How does an antibody grip a surface that is studded with acidic side chains but also exposes leucines, prolines and stretches of backbone? Carboxylates are costly to pull out of water unless they find polar partners, while the greasy patches beside them are best covered. That was the problem posed by this site on a nuclear transport factor 2 family protein from Streptomyces sp. NBC_01727, whose sequence here may represent just one domain. Every structure and binding effect described below was computed, and none was measured.

The target: MTDRHRIIVERYLEAWNATDAILRAKAVASAWDLSGIYNSSMGNAKGHDDLVGLIAGFRARFPGALFHLAGDIHNLDDIISVEWEILYPDCEAPAATGRDIIVVAANDRIQAVHSTFSGAINERVTDPGGQFR

The starting antibody Fv: VH: DVQLQESGPSLVKPSQTLSLTCSVTGDLLLISRVSWIRKFPGNRLEYMGYVSKNGYTLYNPSLKSRISITRDTSKNQYYLDLNSVTTEDTATYYCANYPYKYWGQGTLVTVSA VL: DIVLTQSPATLSVTPGNSVSLSCRASQSVGSFLHWYQQKSHESPRLLIKYASTLLSGIPSRFSGSGSGTDFTLSINSVETEDFGMYFCQQIAGMPVTFGGGTKLEIK

Backbone model:
Amino acid sequence: MTDRHRIIVERYLEAWNATDAILRAKAVASAWDLSGIYNSSMGNAKGHDDLVGLIAGFRARFPGALFHLAGDIHNLDDIISVEWEILYPDCEAPAATGRDIIVVAANDRIQAVHSTFSGAINERVTDPGGQFR
Amino acid sequence: DVQLQESGPSLVKPSQTLSLTCSVTGDLLLISRVSWIRKFPGNRLEYMGYVSKNGYTLYNPSLKSRISITRDTSKNQYYLDLNSVTTEDTATYYCANYPYKYWGQGTLVTVSA
Amino acid sequence: DIVLTQSPATLSVTPGNSVSLSCRASQSVGSFLHWYQQKSHESPRLLIKYASTLLSGIPSRFSGSGSGTDFTLSINSVETEDFGMYFCQQIAGMPVTFGGGTKLEIK
């Protein structure tokens, strides 16, 4: 894995883990191309505003949880594959697991993400669970 | 790839605090949680707890009154402090990265008068 | 605490034969069970995550099955490098717990 691919994945994770709307918008703009897309069984988005909204919706479904890599980063040219998990701070068991295929544009911004969820998805109803830190 | 390595004293006296360091190198994007696990004589493994890269901690309830797991992100180091040790705390101590693919080599700590 | 009971405690096998190792949980852990190998003077090595997912780099002769309370690690055609300790681990409940281990030794 090159420094180029590592930086792209780092920016991608920052966008998902941003808890503040201003930081989220900045992280999305830093990570995705202007026409960048995200596709999964849980939602689809195109363009920065749509991506910001999609990420905000995901975070509301997993309050207090963080998006983590769950395996090595693999790449071939402009295709990056990452395995991920969503982890609540008070649980060892993941809330969700999956794999993303990230397609990188020539400007080192993300052109497309195709996300596949694996196994059960354990959402929390607007639960202040993370508030019991 | 990620490399973890435990360091600290190999001998600690009863009632003292056992303090260990886990030094982490390699691809730091793969670091989510650093956990401490110990292996007693007789091959029994015990999960002690973790600290996440964002500072969240979770401890085994049996150790909660004696354990502290902390980190220094500027040094990429993770620390275990276990207070008021007894001979029953003699074990090989490991640090590991969630999801437990990467483990340190382990360090034997003997608690003896 | 969720207790994991591994059986047998020791399993003697001639290389080339196949074996199965059992791990039983005191309550359901779903699929949140991992299998490790640990050889003398080495760190644990994760073989299988989430009951049945083989980690990259682990030989295909290893496989895992089960869910809920009863889990099996299978090794088809055991090789000499496979001898050592095998542990199961559950992550469904807190605290995380390990089984007592199965020692796989040459017959």

Numbering runs sequentially along each chain and follows no antibody scheme. Binder residues carry the label VH or VL, and unlabelled residues belong to the target.

The first variant was VH L30F + VH Y56R + VH L58D + VH Y100S. In the starting design, VH L30 lay against target L69 and D72, VH Y56 rested on P89, VH L58 grazed D90 and C91, and VH Y100 hydrogen-bonded to E92. Predicted binding went down sharply. The complex could not be modelled reliably, so there were no new contacts to read and no way to apportion blame.

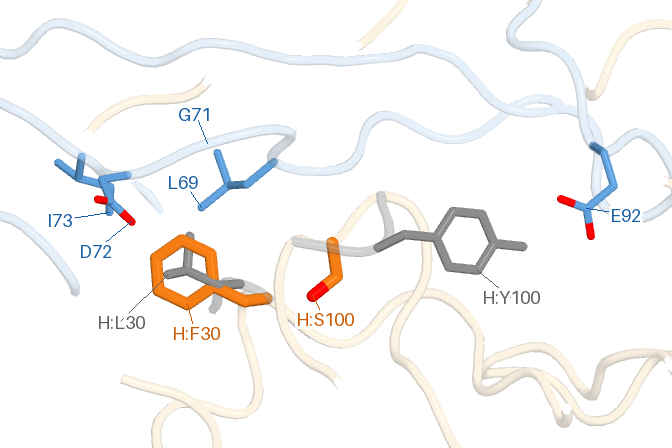
VH L30F and VH Y100S with target L69, G71, D72, I73 and E92; in the close-ups, old side chains are gray, new ones orange and target residues blue. The close-ups each come from a single predicted structure, whose polar contacts are dashed; a bond that most other predictions lack is treated as absent in the text.

Next came VH L30Q + VH L58N + VH Y98M + VL Y50D. Besides the two leucines, this replaced a pair of tyrosines that both hydrogen-bonded to and packed against target E85. VH Y98 also touched L87 and the backbone of E92, while VL Y50 touched P94. The complex was predicted to form less readily. The antibody adopted a different pose, with VH M98 on P89 and VL D50 against T126, near the like charge of D90. Losing both partners of E85 may have unmoored it.

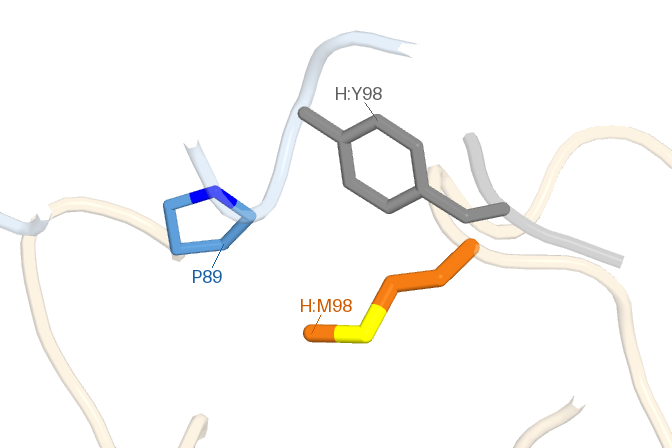
VH Y98M with target P89, the old binder laid onto the new pose.

VH Y98G + VH K101Y + VL Y50W replaced the same tyrosines, along with a CDR-H3 lysine that formed a salt bridge with target D72. This variant was predicted to bind far worse. VH G98 made no lasting contact, VH Y101 lay on A70, and VL W50 covered P94 and T97. VH P99 now packed against E85, but proline has no hydrogen bond to donate, so that acid was probably poorly satisfied.

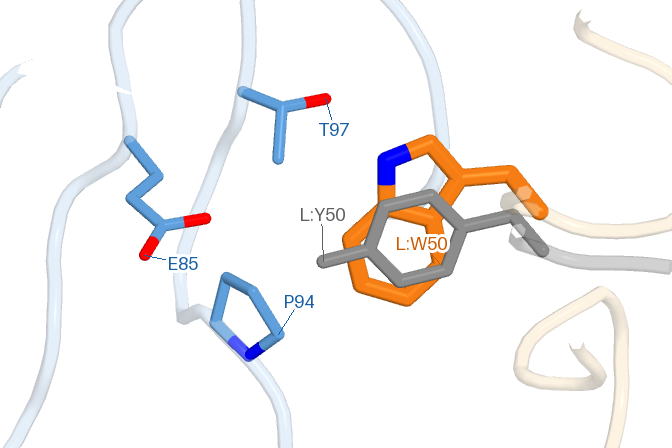
VL Y50W with target E85, P94 and T97.

VH L58N was then tried alone, at the CDR-H2 position that brushed target D90 and C91. Predicted affinity was essentially unchanged. The asparagine hydrogen-bonded to the backbone of D90, perhaps gaining little over the water it displaced, and the starting design stayed in place.

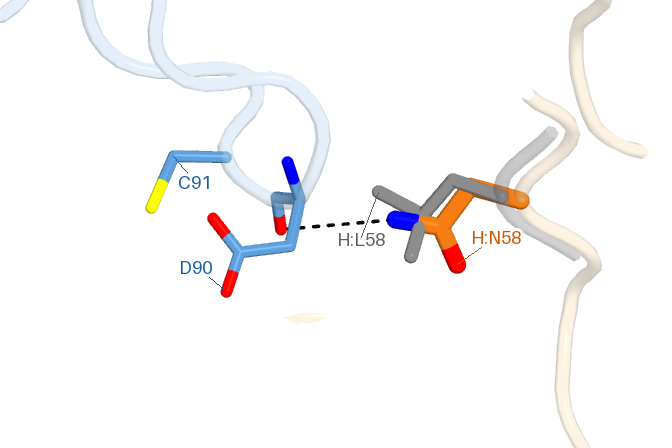
VH L58N with target D90 and C91.

VH Y98F + VH Y102R + VL Y50H + VL V96I again altered the tyrosines at target E85, as well as VH Y102, which hydrogen-bonded to D72, and VL V96, which lay against E92. The modelled interaction was undermined. VH F98 packed on L87 and E92 but had no hydroxyl for E85, and VH R102 found no stable partner. VL H50 kept the bond to E85, and VL I96 stayed on E92. The lost hydrogen bonds were plausible culprits, though neither loss was tested alone.

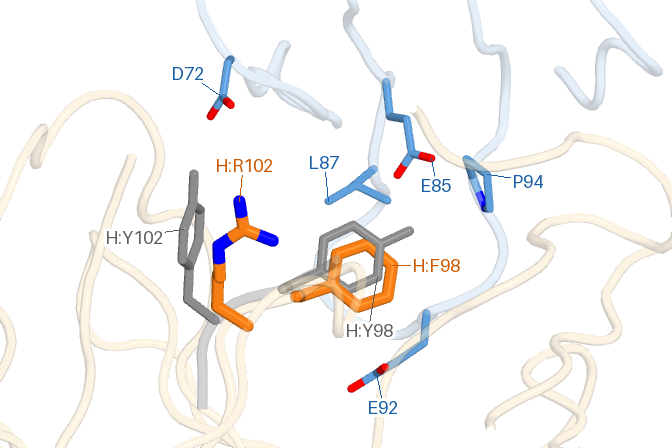
VH Y98F and VH Y102R with target D72, E85, L87, E92 and P94.

VH Y98R changed only the CDR-H3 tyrosine that spanned target E85, L87 and the backbone of E92. In the prediction, it enhanced affinity. The arginine formed salt bridges with both E85 and E92 while keeping the L87 packing and the backbone hydrogen bond, although VH Y47 no longer packed on E92, nor VL Y50 on E85. Arginine likely suited this spot because its long stem could cover the leucine while its charged tip met the acids, a pairing that methionine, glycine and phenylalanine could not offer. This became the best design so far.

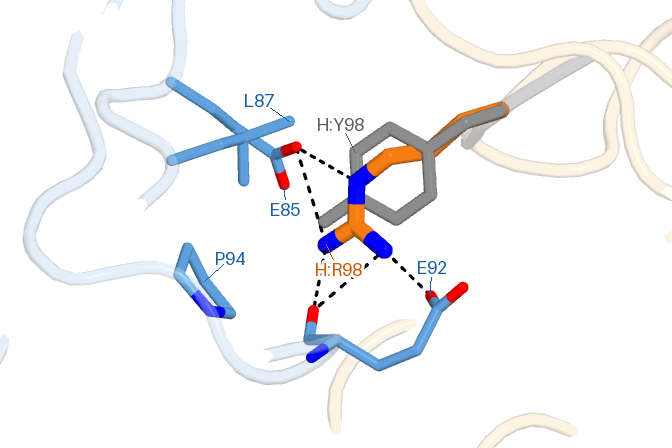
VH Y98R with target E85, L87, E92 and P94.

On that background, VH D27N removed a charge from a CDR-H1 residue that only skimmed target R6 and I73. Predicted binding stayed put. The asparagine settled against R6 and VH Y56 picked up contact with D90, but neither seemed to count for much, and the change was set aside.

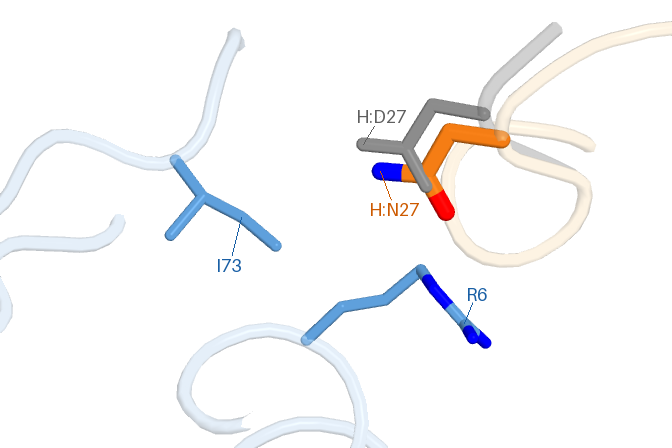
VH D27N with target R6 and I73.

VH Y56D + VH L58G + VL V96Y replaced residues that touched target P89, D90 and E92, respectively. The complex was expected to form less readily. VL Y96 packed on E92 and bonded to its backbone, and VH R33 gained a salt bridge to that residue, but VH Y47 and VH Y50 lost their contacts with it. Both new CDR-H2 residues fell out of touch with the target. Uncovering P89 and bringing an aspartate toward an acidic loop may have outweighed the gains.

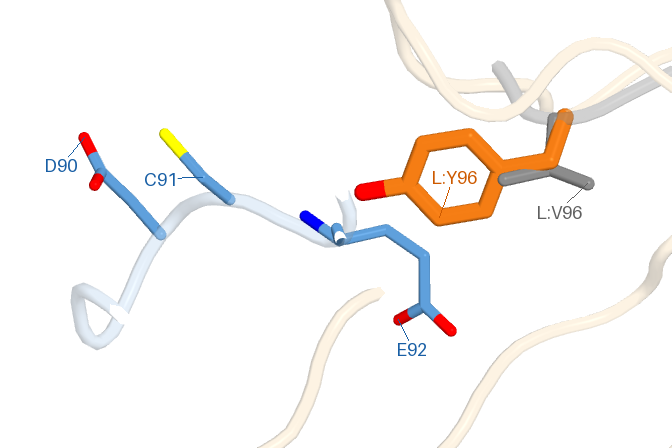
VL V96Y with target D90, C91 and E92.

VH K53S shortened a CDR-H2 lysine that had no consistent contact with the target. The variant was predicted to bind about the same. The serine just reached H68, and VH L58 packed on D90. The lysine had apparently contributed little, and the change was not kept.

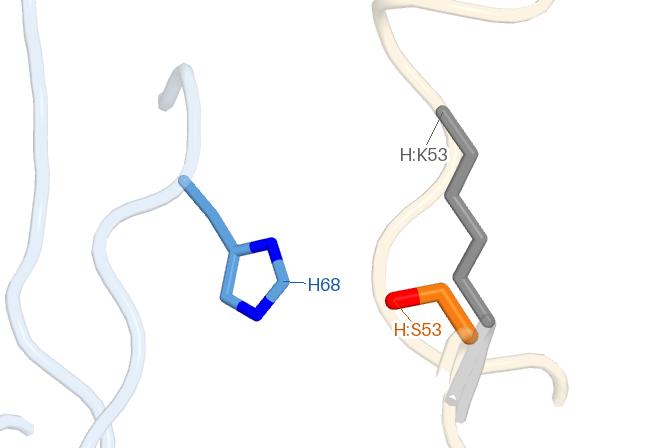
VH K53S with target H68.

VH L58I reshaped the leucine that grazed target D90. Computed affinity was again about level. The isoleucine brushed P89, while VH Y56 gained packing on D90 and VL M94 on E92. One glancing contact seemed as good as another, so VH Y98R remained the only change carried forward.

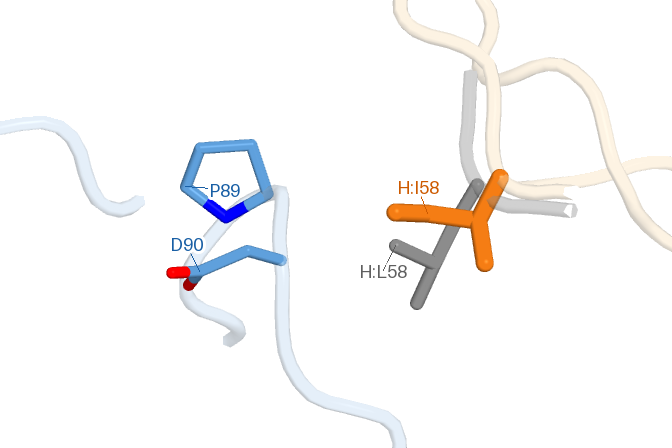
VH L58I with target P89 and D90.

VH D27N + VH T57Y + VL G30N combined the earlier change near target R6 with changes at two positions that made no regular contact. The predicted interaction was strengthened. VH Y57 engaged the target's C-terminal tail, packing along Q131, F132 and R133 and hydrogen-bonding to Q131, including backbone to backbone. VH G55 paired with the backbone of R133, and VH Y56 reached G130. Since VH D27N had been neutral alone and VL N30 touched nothing steadily, the tyrosine was the likeliest source of the gain, though it was never isolated. All three changes entered the best design so far.

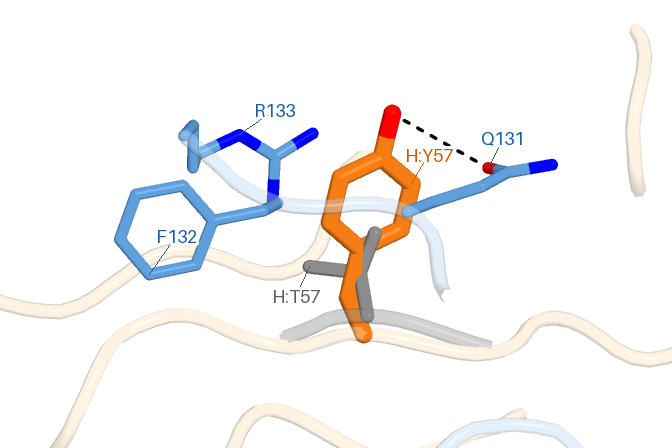
VH T57Y with target Q131, F132 and R133.

VL T53Q lengthened a CDR-L2 residue that had no settled contact with the target. It seemed to leave predicted affinity intact. The glutamine only grazed E83, probably too lightly to matter, and was not retained.

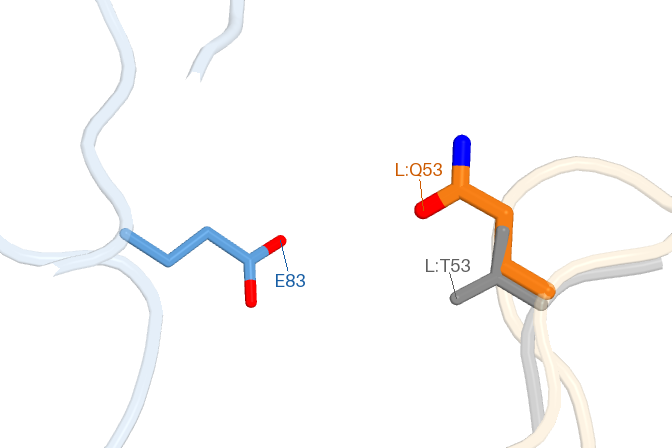
VL T53Q with target E83.

VL M94F put a ring in place of a CDR-L3 methionine that brushed target D90 and E92. Predicted binding went down. The phenylalanine packed on E92 while VH Y47 stopped doing so, an exchange that did not clearly explain the drop.

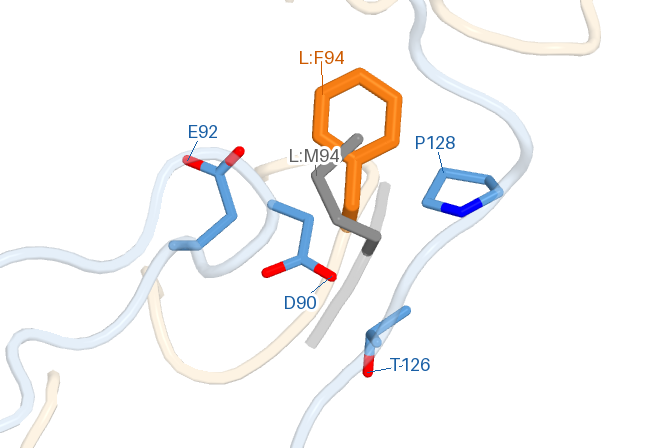
VL M94F with target D90, E92, T126 and P128.

VH L29K + VH Y100N + VL K49D + VL Y50F reached across the interface. VH L29 had nestled among target R6, V9, E10, L13 and L69, and VH Y100 had hydrogen-bonded to E92. VL K49 had paired with E83 and the backbone of A70, and VL Y50 had bonded to E85 and touched P94. In the model, the complex formed far less readily. VH K29 made a salt bridge with E10, but sat near the positive R6 and gave up the hydrophobic contacts. VH N100 and VL D49 lost touch with the target, and VL F50 lay on P94 and T97 with no bond to E85. Stripping partners from several acids while putting charge into a greasy patch probably compounded the damage.

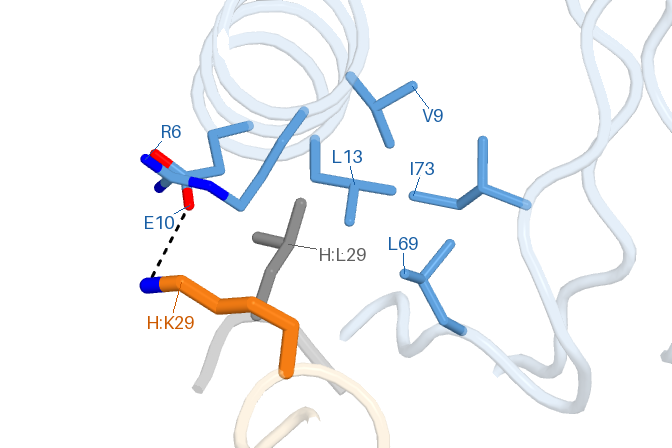
VH L29K with target R6, V9, E10, L13, L69 and I73.

VH Y56R replaced a tyrosine that by now packed against target L66, P89, G130 and F132. This variant was predicted to bind worse. The arginine kept only P89, and the backbone bonds from VH G55 to R133 and from VH Y57 to Q131 disappeared. The ring had apparently helped seat the tail against CDR-H2, a job that positive charge could not do even on this acidic target.

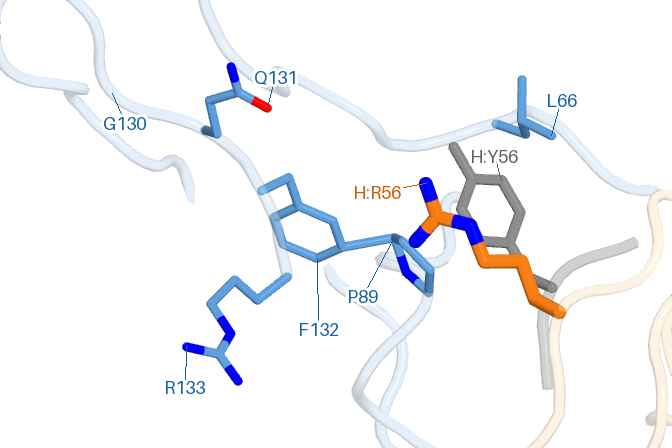
VH Y56R with target L66, P89, G130, Q131, F132 and R133.

VH L58N + VH K101L + VL S31R + VL M94F revisited two earlier changes and added two others. VH L58 had packed on target D90, VH K101 had formed a salt bridge with D72, VL S31 had no regular contact, and VL M94 had brushed D90 and E92. Predicted affinity was higher. VH N58 now hydrogen-bonded to the backbone of P128 and G130, while VL F94 packed on E92 and D127 and bonded to the latter through backbone. VH L101 merely grazed G71, VL R31 skimmed T97, S118 and N122, and VH Y47 let go of E92.

Alone, VH L58N had been neutral before the tail was engaged, and VL M94F had been unfavorable. Here they may have helped secure more of the tail together, though no single change could be credited. All four were carried into the best design so far.

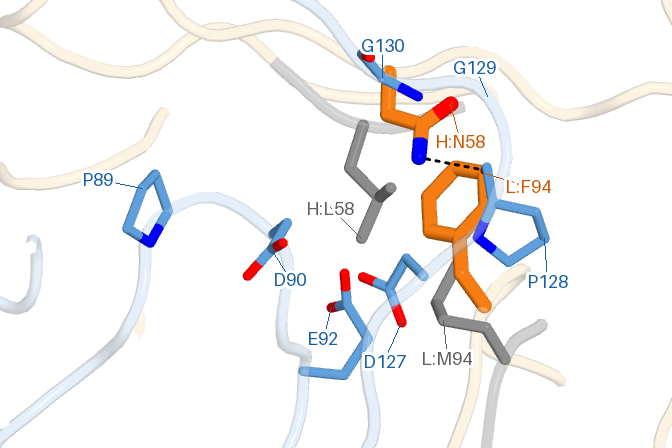
VH L58N and VL M94F with target P89, D90, E92, D127, P128, G129 and G130.

VH L101I swapped the leucine that grazed target G71 for its isomer. The modelled interaction was preserved at about the same strength. The isoleucine touched A70 and G71 only lightly, suggesting that side-chain shape mattered little here, and the leucine stayed.

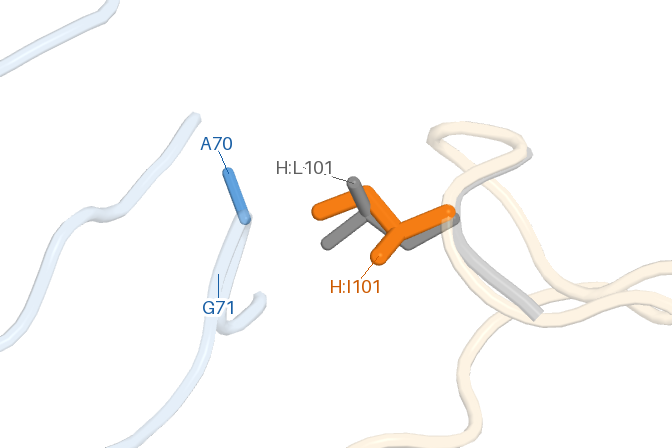
VH L101I with target A70 and G71.

The best design overall therefore carried VH D27N + VH T57Y + VH L58N + VH Y98R + VH K101L + VL G30N + VL S31R + VL M94F. It was predicted to bind far better than the starting design, with a confidently modelled interface.

Its sequence: VH: DVQLQESGPSLVKPSQTLSLTCSVTGNLLLISRVSWIRKFPGNRLEYMGYVSKNGYYNYNPSLKSRISITRDTSKNQYYLDLNSVTTEDTATYYCANRPYLYWGQGTLVTVSA VL: DIVLTQSPATLSVTPGNSVSLSCRASQSVNRFLHWYQQKSHESPRLLIKYASTLLSGIPSRFSGSGSGTDFTLSINSVETEDFGMYFCQQIAGFPVTFGGGTKLEIK

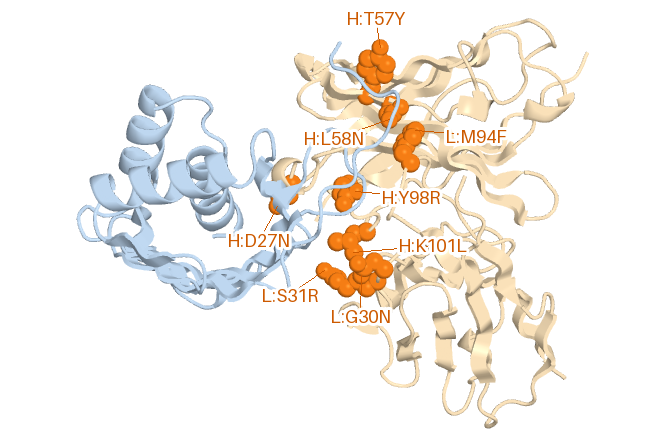
The whole final complex, with the target pale blue, the binder pale orange and side chains that differ from the start shown as orange spheres.

For this target, the predictions favored well-placed partners for the central acids. The clearest gain was arginine at VH 98, meeting target E85 while covering L87. Around it, VH R33 paired with E92 and the backbone of the neighboring loop, VL K49 with E83, and VH Y102 with D72. The best design also kept nonpolar cover, with VH L29 on the helix at V9, VH L30 on L69, and VL F32 and VL Y50 on P94, although these roles were not tested singly.

The predictions also favored holding the target's tail from D127 to R133, using tyrosines at VH 56 and VH 57 and, in that setting, asparagine at VH 58 and phenylalanine at VL 94. They argued against replacing the ring at VH 56 with a charge, and against combinations that removed hydrogen-bond donors from E85 and E92, brought aspartates toward the acidic surface or put lysine at VH 29. Changes that only added a glancing contact at the rim left predicted binding where it was.